User: The target is a GST N-terminal domain-containing protein.

Target sequence: MIVKALRVGLGQLIIFIDFITRPGKKQRPTEAQAQVEQAARSLTLYQFHACPFCVKTRRTLRRLNVPVALRDAKNNEQDRQALLEQGGRIKVPCLRIEENGETTWMYESKVIIDYLDKRFSAA

Starting minibinder: SPEEEAEIARRLSAAQRAFAARLRRRARNRGGSDSQKASLASDVIREGQVIYRMIAKLTGEEDS

Predicted structure:
Amino acid sequence: MIVKALRVGLGQLIIFIDFITRPGKKQRPTEAQAQVEQAARSLTLYQFHACPFCVKTRRTLRRLNVPVALRDAKNNEQDRQALLEQGGRIKVPCLRIEENGETTWMYESKVIIDYLDKRFSAA
Amino acid sequence: SPEEEAEIARRLSAAQRAFAARLRRRARNRGGSDSQKASLASDVIREGQVIYRMIAKLTGEEDS
């Protein structure tokens, strides 16, 4: 009861702060950005909209200008089941990486953000 | 427990007040740099993550 109100209040605060402090997108030459966008097609982020760990991850994606597909593991049953059955547990954020014939399910926002920074900061 | 719920409420209220105070300071100083804006967001989001984990522990929702 009161815990649900606290969760909702926290979510509203975090979403509001994210909106008014939204980071600017990295600018790249057109060809470089096209390469980033092609690489991003192999990436999918399973997330909850109001989760602060997911918000931080989405802010990183925006800052790096990497348009990764988002899946709503909270409200979409198919996305939640895929996360459980293929990733191994319902925990967000989780980055699915489908490259070189392999699929990797990367958990933990710190790990995901470090990966994104290493891959795309110099791109 | 009621004590854990009260602590969560206190931290949330403190985060809201700290954010509001920093916004008012930025307005009086005619806006901050993008760096100051990013720092403000990062601090509040970090505290939000702490609160989120406290709620998850209290409710048994470990996968969010």

Reply: All structures and binding effects here are computed, not measured.

User: The first mutant combines Q16L, G48R and Q49F. Binder Q16 touches target L13, G48 grazes target L10, I14 and P52, and Q49 meets target P52 and F53. Does binding get worse or better?

Reply: Much worse, by prediction, with no reliable bound structure. Arginine may not fit where glycine sat, but no mutation can be blamed individually.

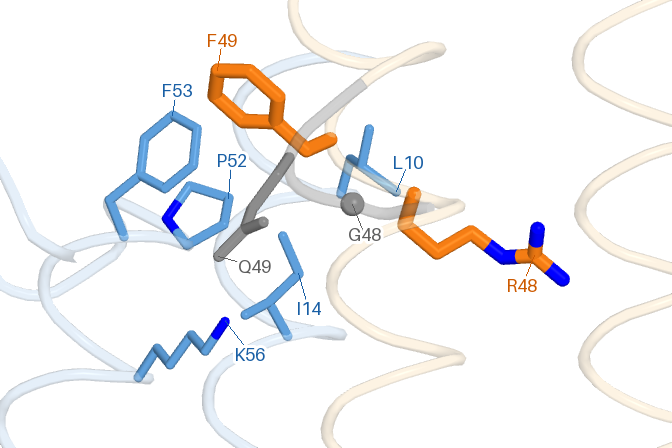
G48R and Q49F near target L10, P52 and F53, with old side chains gray, new ones orange and target residues blue. These views use one predicted model apiece and draw its polar contacts as dashes; the text goes by what most predictions agree on, which may be fewer bonds.

User: In the binder's first helix, E5 rests against target I2 and V3. Is E5D a downgrade from the parent?

Reply: Yes, a large predicted downgrade, leaving the binder's placement uncertain. The charge is unchanged, so glutamate's extra reach may matter.

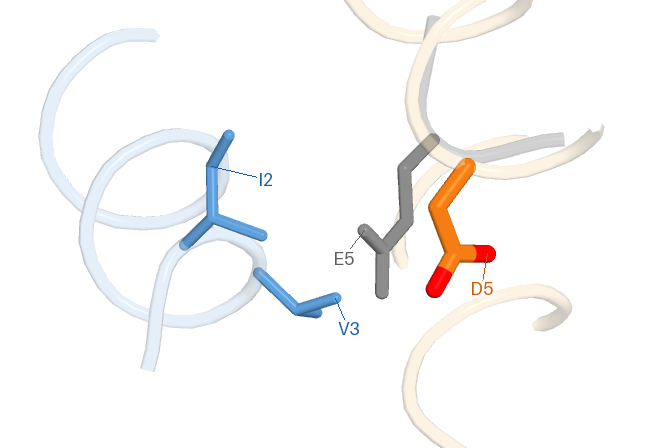
E5D overlaid on the parent's pose, beside target I2 and V3.

User: Is binding worse or better with E5R, Q49R and Y52I? Besides the contacts of binder E5 and Q49, this affects those of Y52 with target L10, C51, P52 and F53.

Reply: Far worse in the model, and no dependable pose emerges. The added positive charges or the lost ring could be responsible.

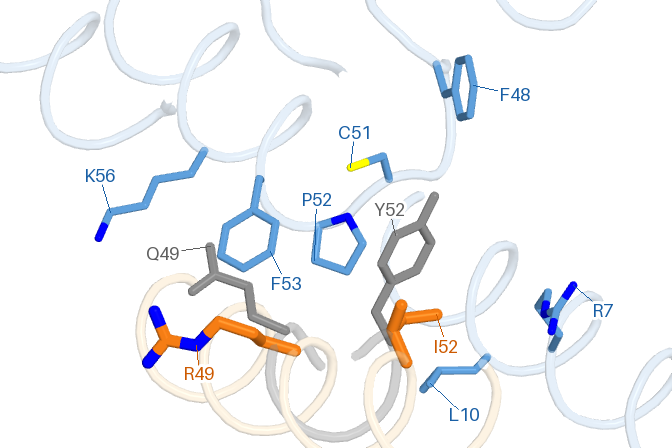
Y52I and Q49R near target L10, C51, P52 and F53.

User: E5G, F19H and E61D: good idea or bad? Binder E5 changes again, F19 lies against target F16, I17 and I20, and E61 forms a salt bridge with target R7.

Reply: Bad idea; predicted binding drops sharply, without a credible complex. Histidine probably suits that oily patch poorly, though losing E5 might suffice.

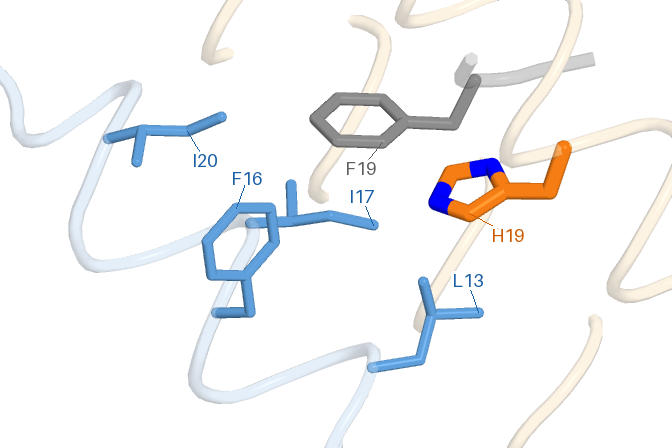
F19H overlaid on the parent's pose, near target F16, I17 and I20.

User: Do E5N, I55F and E61K push affinity up or down? Binder I55 touches target L6 and R7, near the partners of E5 and E61.

Reply: Far down, the prediction says, and the contacts are unresolved. Lysine might repel target R7, but its effect is not isolated.

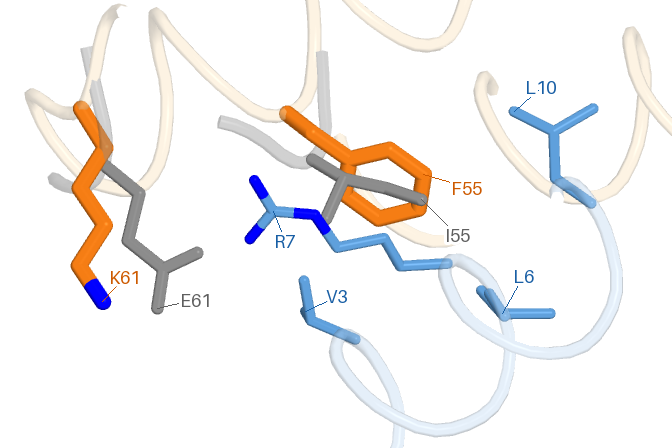
I55F and E61K near target L6 and R7.

User: Explain what A41T, T59W and D63Q do. Binder A41 touches target T21, T59 touches target V3 and hydrogen-bonds to R7, and D63 skims target F48, I90, K91 and V92.

Reply: They severely impair predicted binding, giving no trustworthy arrangement. Tryptophan's bulk is one possible cause. The starting design remains the parent.

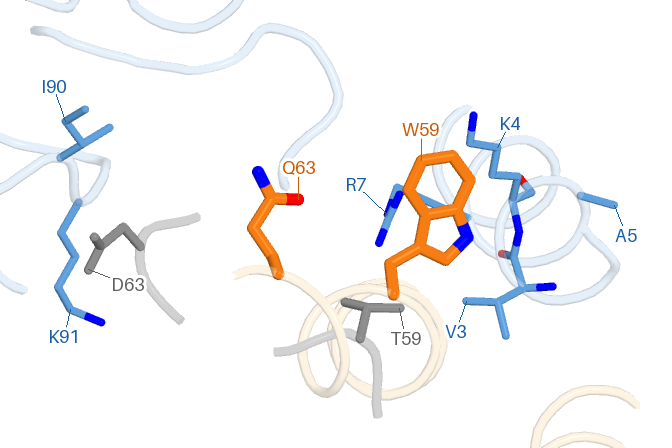
T59W and D63Q overlaid on the parent's pose, near target V3, R7, I90 and K91.

User: Does binding get worse or better with D63V alone, at that loosely contacting position in the binder's tail?

Reply: Much better, by prediction, and this becomes the parent. V63 nestles against target F48, C51 and F53, while binder E61 and E62 gain salt bridges to target K74 and R89, respectively. Some helix contacts disappear, but valine apparently anchors the tail on a hydrophobic patch where burying a charge would be costly.

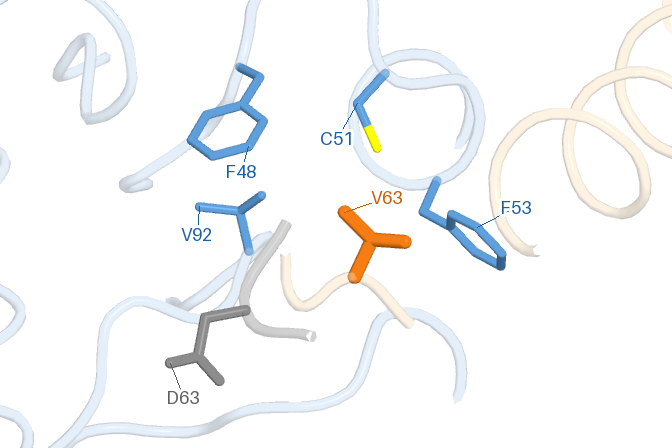
D63V near target F48, C51 and F53, with the old binder overlaid on the new pose.

User: Binder E5 still touches target I2 and V3. Should E5F count as a downgrade?

Reply: Yes, a steep one in the model. F5 keeps only target V3, binder I8 loses target L6, and binder L12 loses target G9 and L10. The ring may displace the helix, suggesting that shape matters more here than hydrophobicity.

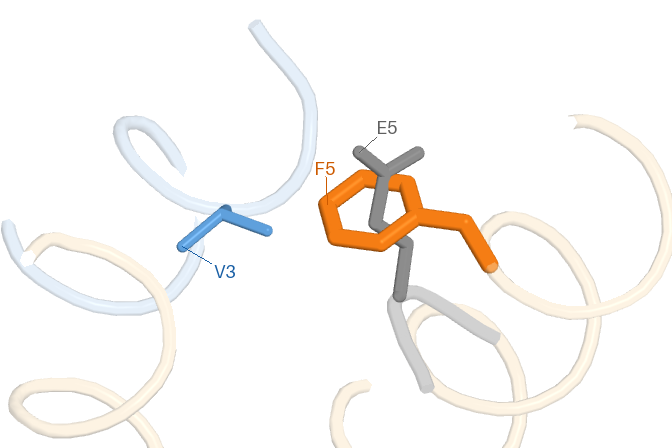
E5F beside target V3, with the old binder overlaid on the new pose.

User: Binder F19 now covers target L13, F16, I17 and I20. Is binding worse or better with F19V?

Reply: Better, as computed, so F19V is carried forward. V19 keeps target L13 and I17, while binder L23 takes over target F16 and I20. A smaller side chain that stays nonpolar may let the helix settle more comfortably.

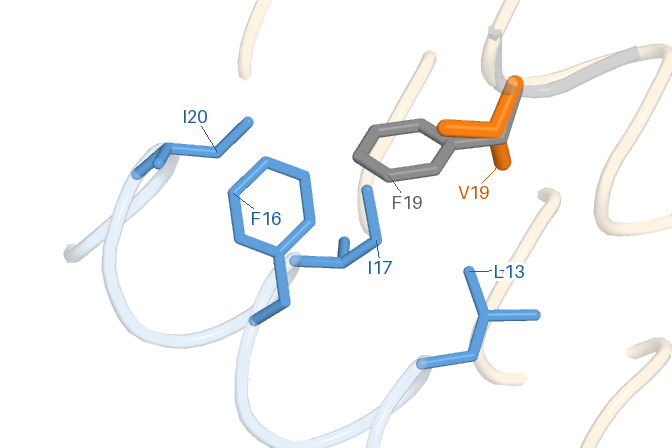
F19V among target L13, F16, I17 and I20.

User: Binder E61 pairs with target R7 and K74 and touches F48. E61W: good idea or bad?

Reply: Neither, really; predicted binding holds steady, and the parent stays. W61 lies against target F48, R80 and I90, perhaps offsetting the lost salt bridges.

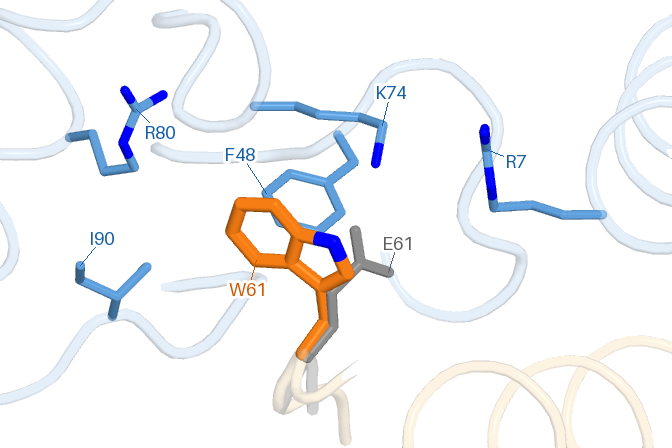
E61W near target R7, F48, K74, R80 and I90.

User: In the binder's second helix, K37 touches target T21, V44 target L13 and I17, and Q49 target P52 and F53. Do K37L, V44T and Q49M move affinity up or down?

Reply: Neither direction, the model suggests, so they are left behind. The new residues keep those partners, and M49 adds target K56. Gains and losses elsewhere may cancel.

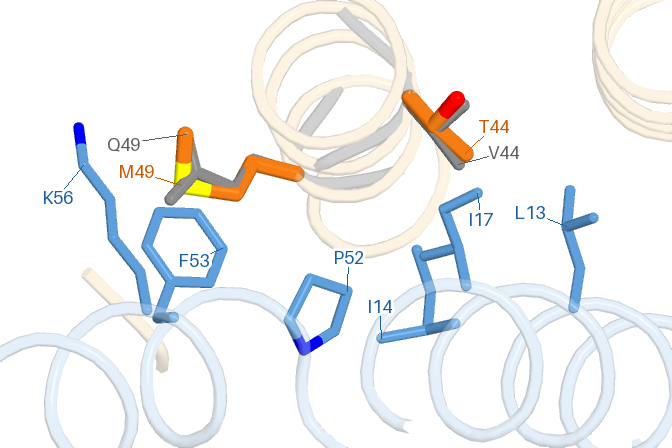
Q49M and V44T near target L13, I17, P52, F53 and K56.

User: Binder R30 sits in a loop without lasting target contact. Explain what R30G does.

Reply: It leaves predicted binding about the same and is not kept. Glycine doesn't engage the target either, which probably explains why.

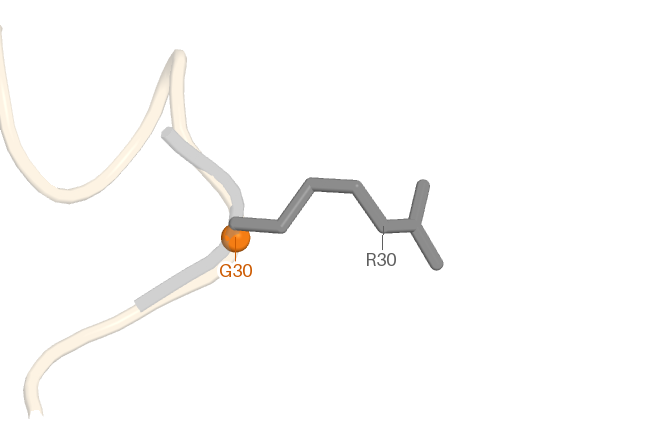
R30G, with no target residue close enough to draw.

User: Does binding get worse or better with A15L, R26A and G32M? Binder A15 brushes target L13, while binder R26 and G32 have no stable target partners.

Reply: Better, by prediction, and all three join the parent. L15 packs against target L13 and M32 grazes target I20, although binder L23 loses target F16 and I20. Leucine plausibly fills space that alanine left open, but the gain can only be assigned to the combination.

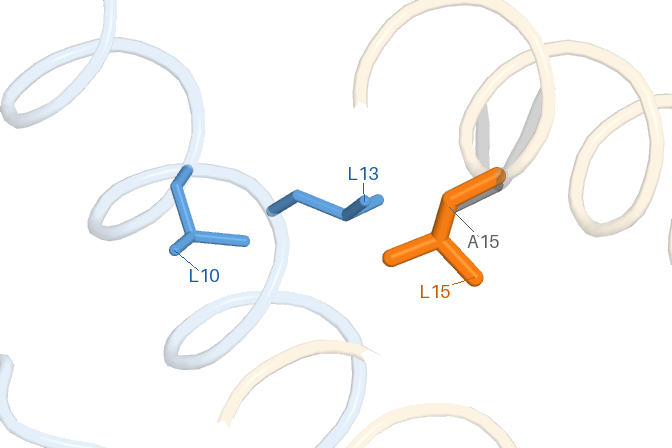
A15L near target L10 and L13.

User: In the second helix, binder I51 leans on target L10. Is I51S a downgrade?

Reply: No, essentially a lateral move in the model, so I51 stays. Serine hardly reaches target L10, and other helix contacts shift. This suggests that isoleucine's packing is dispensable here.

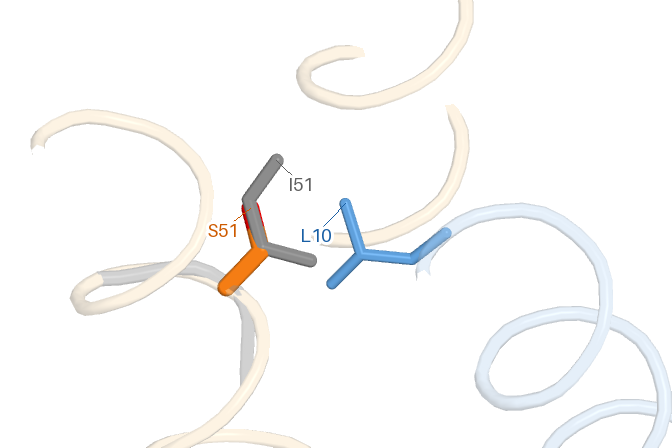
I51S beside target L10.

User: Binder Y52 contacts target R7, L10, C51 and P52. Is binding worse or better with Y52M?

Reply: Neither; predicted binding is about unchanged, and Y52 stays. M52 meets target L10, P52 and F53, so a long, flexible hydrophobic chain can apparently replace the ring.

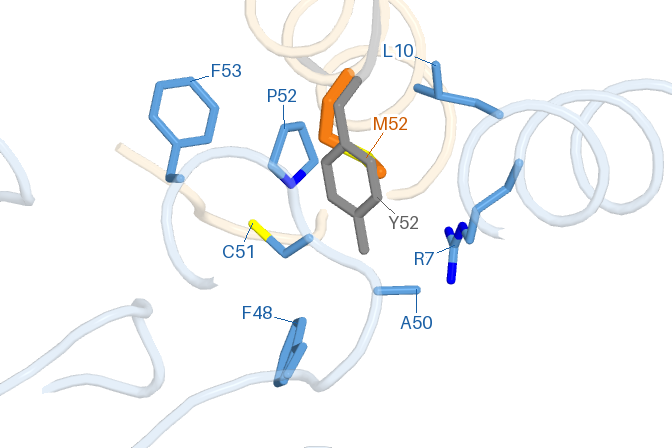
Y52M near target R7, L10, C51, P52 and F53.

User: K37V, where the binder's lysine touches target T21: good idea or bad?

Reply: Neither; computed binding barely moves, and K37 remains. Valine keeps the contact, as leucine does, so it probably needs no charge.

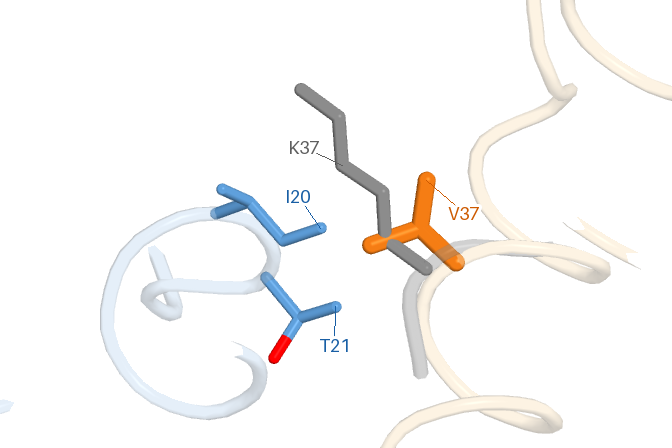
K37V near target I20 and T21.

User: The binder's terminal S64 hydrogen-bonds to target K91 and E108, with backbone hydrogen bonds to target V92 and S109. Does S64I push affinity up or down?

Reply: Neither direction, by prediction, so S64 stays. I64 instead touches target F53, and binder V63 forms a backbone hydrogen bond with target V92. These may compensate for serine's lost bonds and the broken salt bridges to target K74 and R89.

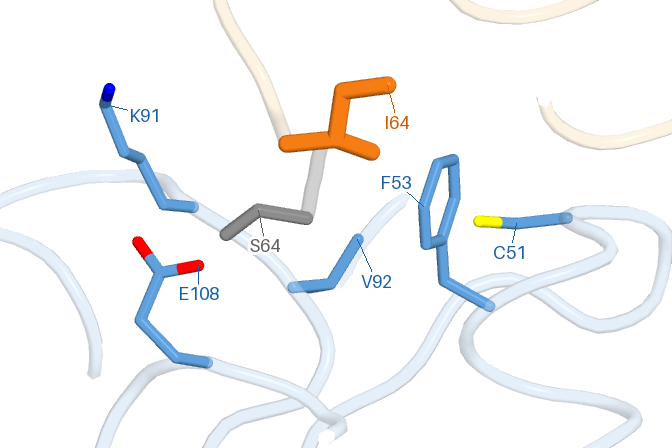
S64I near target F53, K91, V92 and E108.

User: Which design comes out best overall?

Reply: The one carrying A15L, F19V, R26A, G32M and D63V. It has a confidently modelled interface and is predicted to bind far better than the start.

Its sequence: SPEEEAEIARRLSALQRAVAARLRRAARNRGMSDSQKASLASDVIREGQVIYRMIAKLTGEEVS

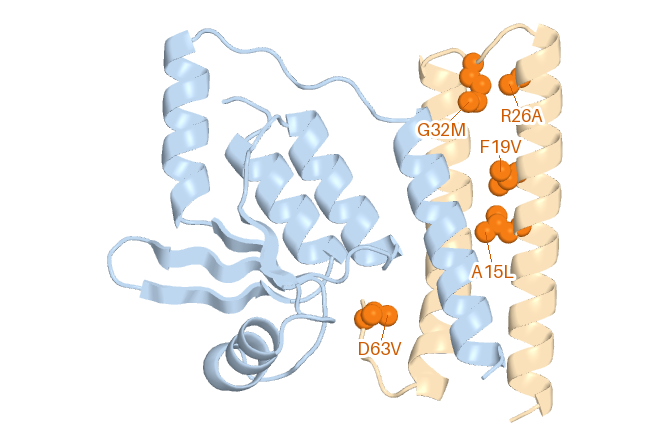
The whole final complex, with the target pale blue, the binder pale orange and side chains differing from the start as orange spheres.

User: What does this target want from a binder?

Reply: The predictions favor a compact hydrophobic residue at binder position 63, against target F48, C51 and F53, where valine gives the largest gain. They also favor nonpolar packing along the target helix bearing L6, L10, L13 and I17, supplied by binder I8, L12, V19, V44, Y52 and I55. Valine outperforms phenylalanine at 19, and leucine at 15 is favored in combination with A26 and M32.

Binder position 5 is best left as glutamate against target I2 and V3, since both shortening it and adding a ring sharply lower predicted binding. There is more freedom at binder positions 30, 37, 51, 52, 61 and 64, where single mutations make little computed difference. Avoid a charge like aspartate's at 63, and be wary of G48R, F19H, I55F and T59W, though these appear only in combinations and their individual costs are unknown.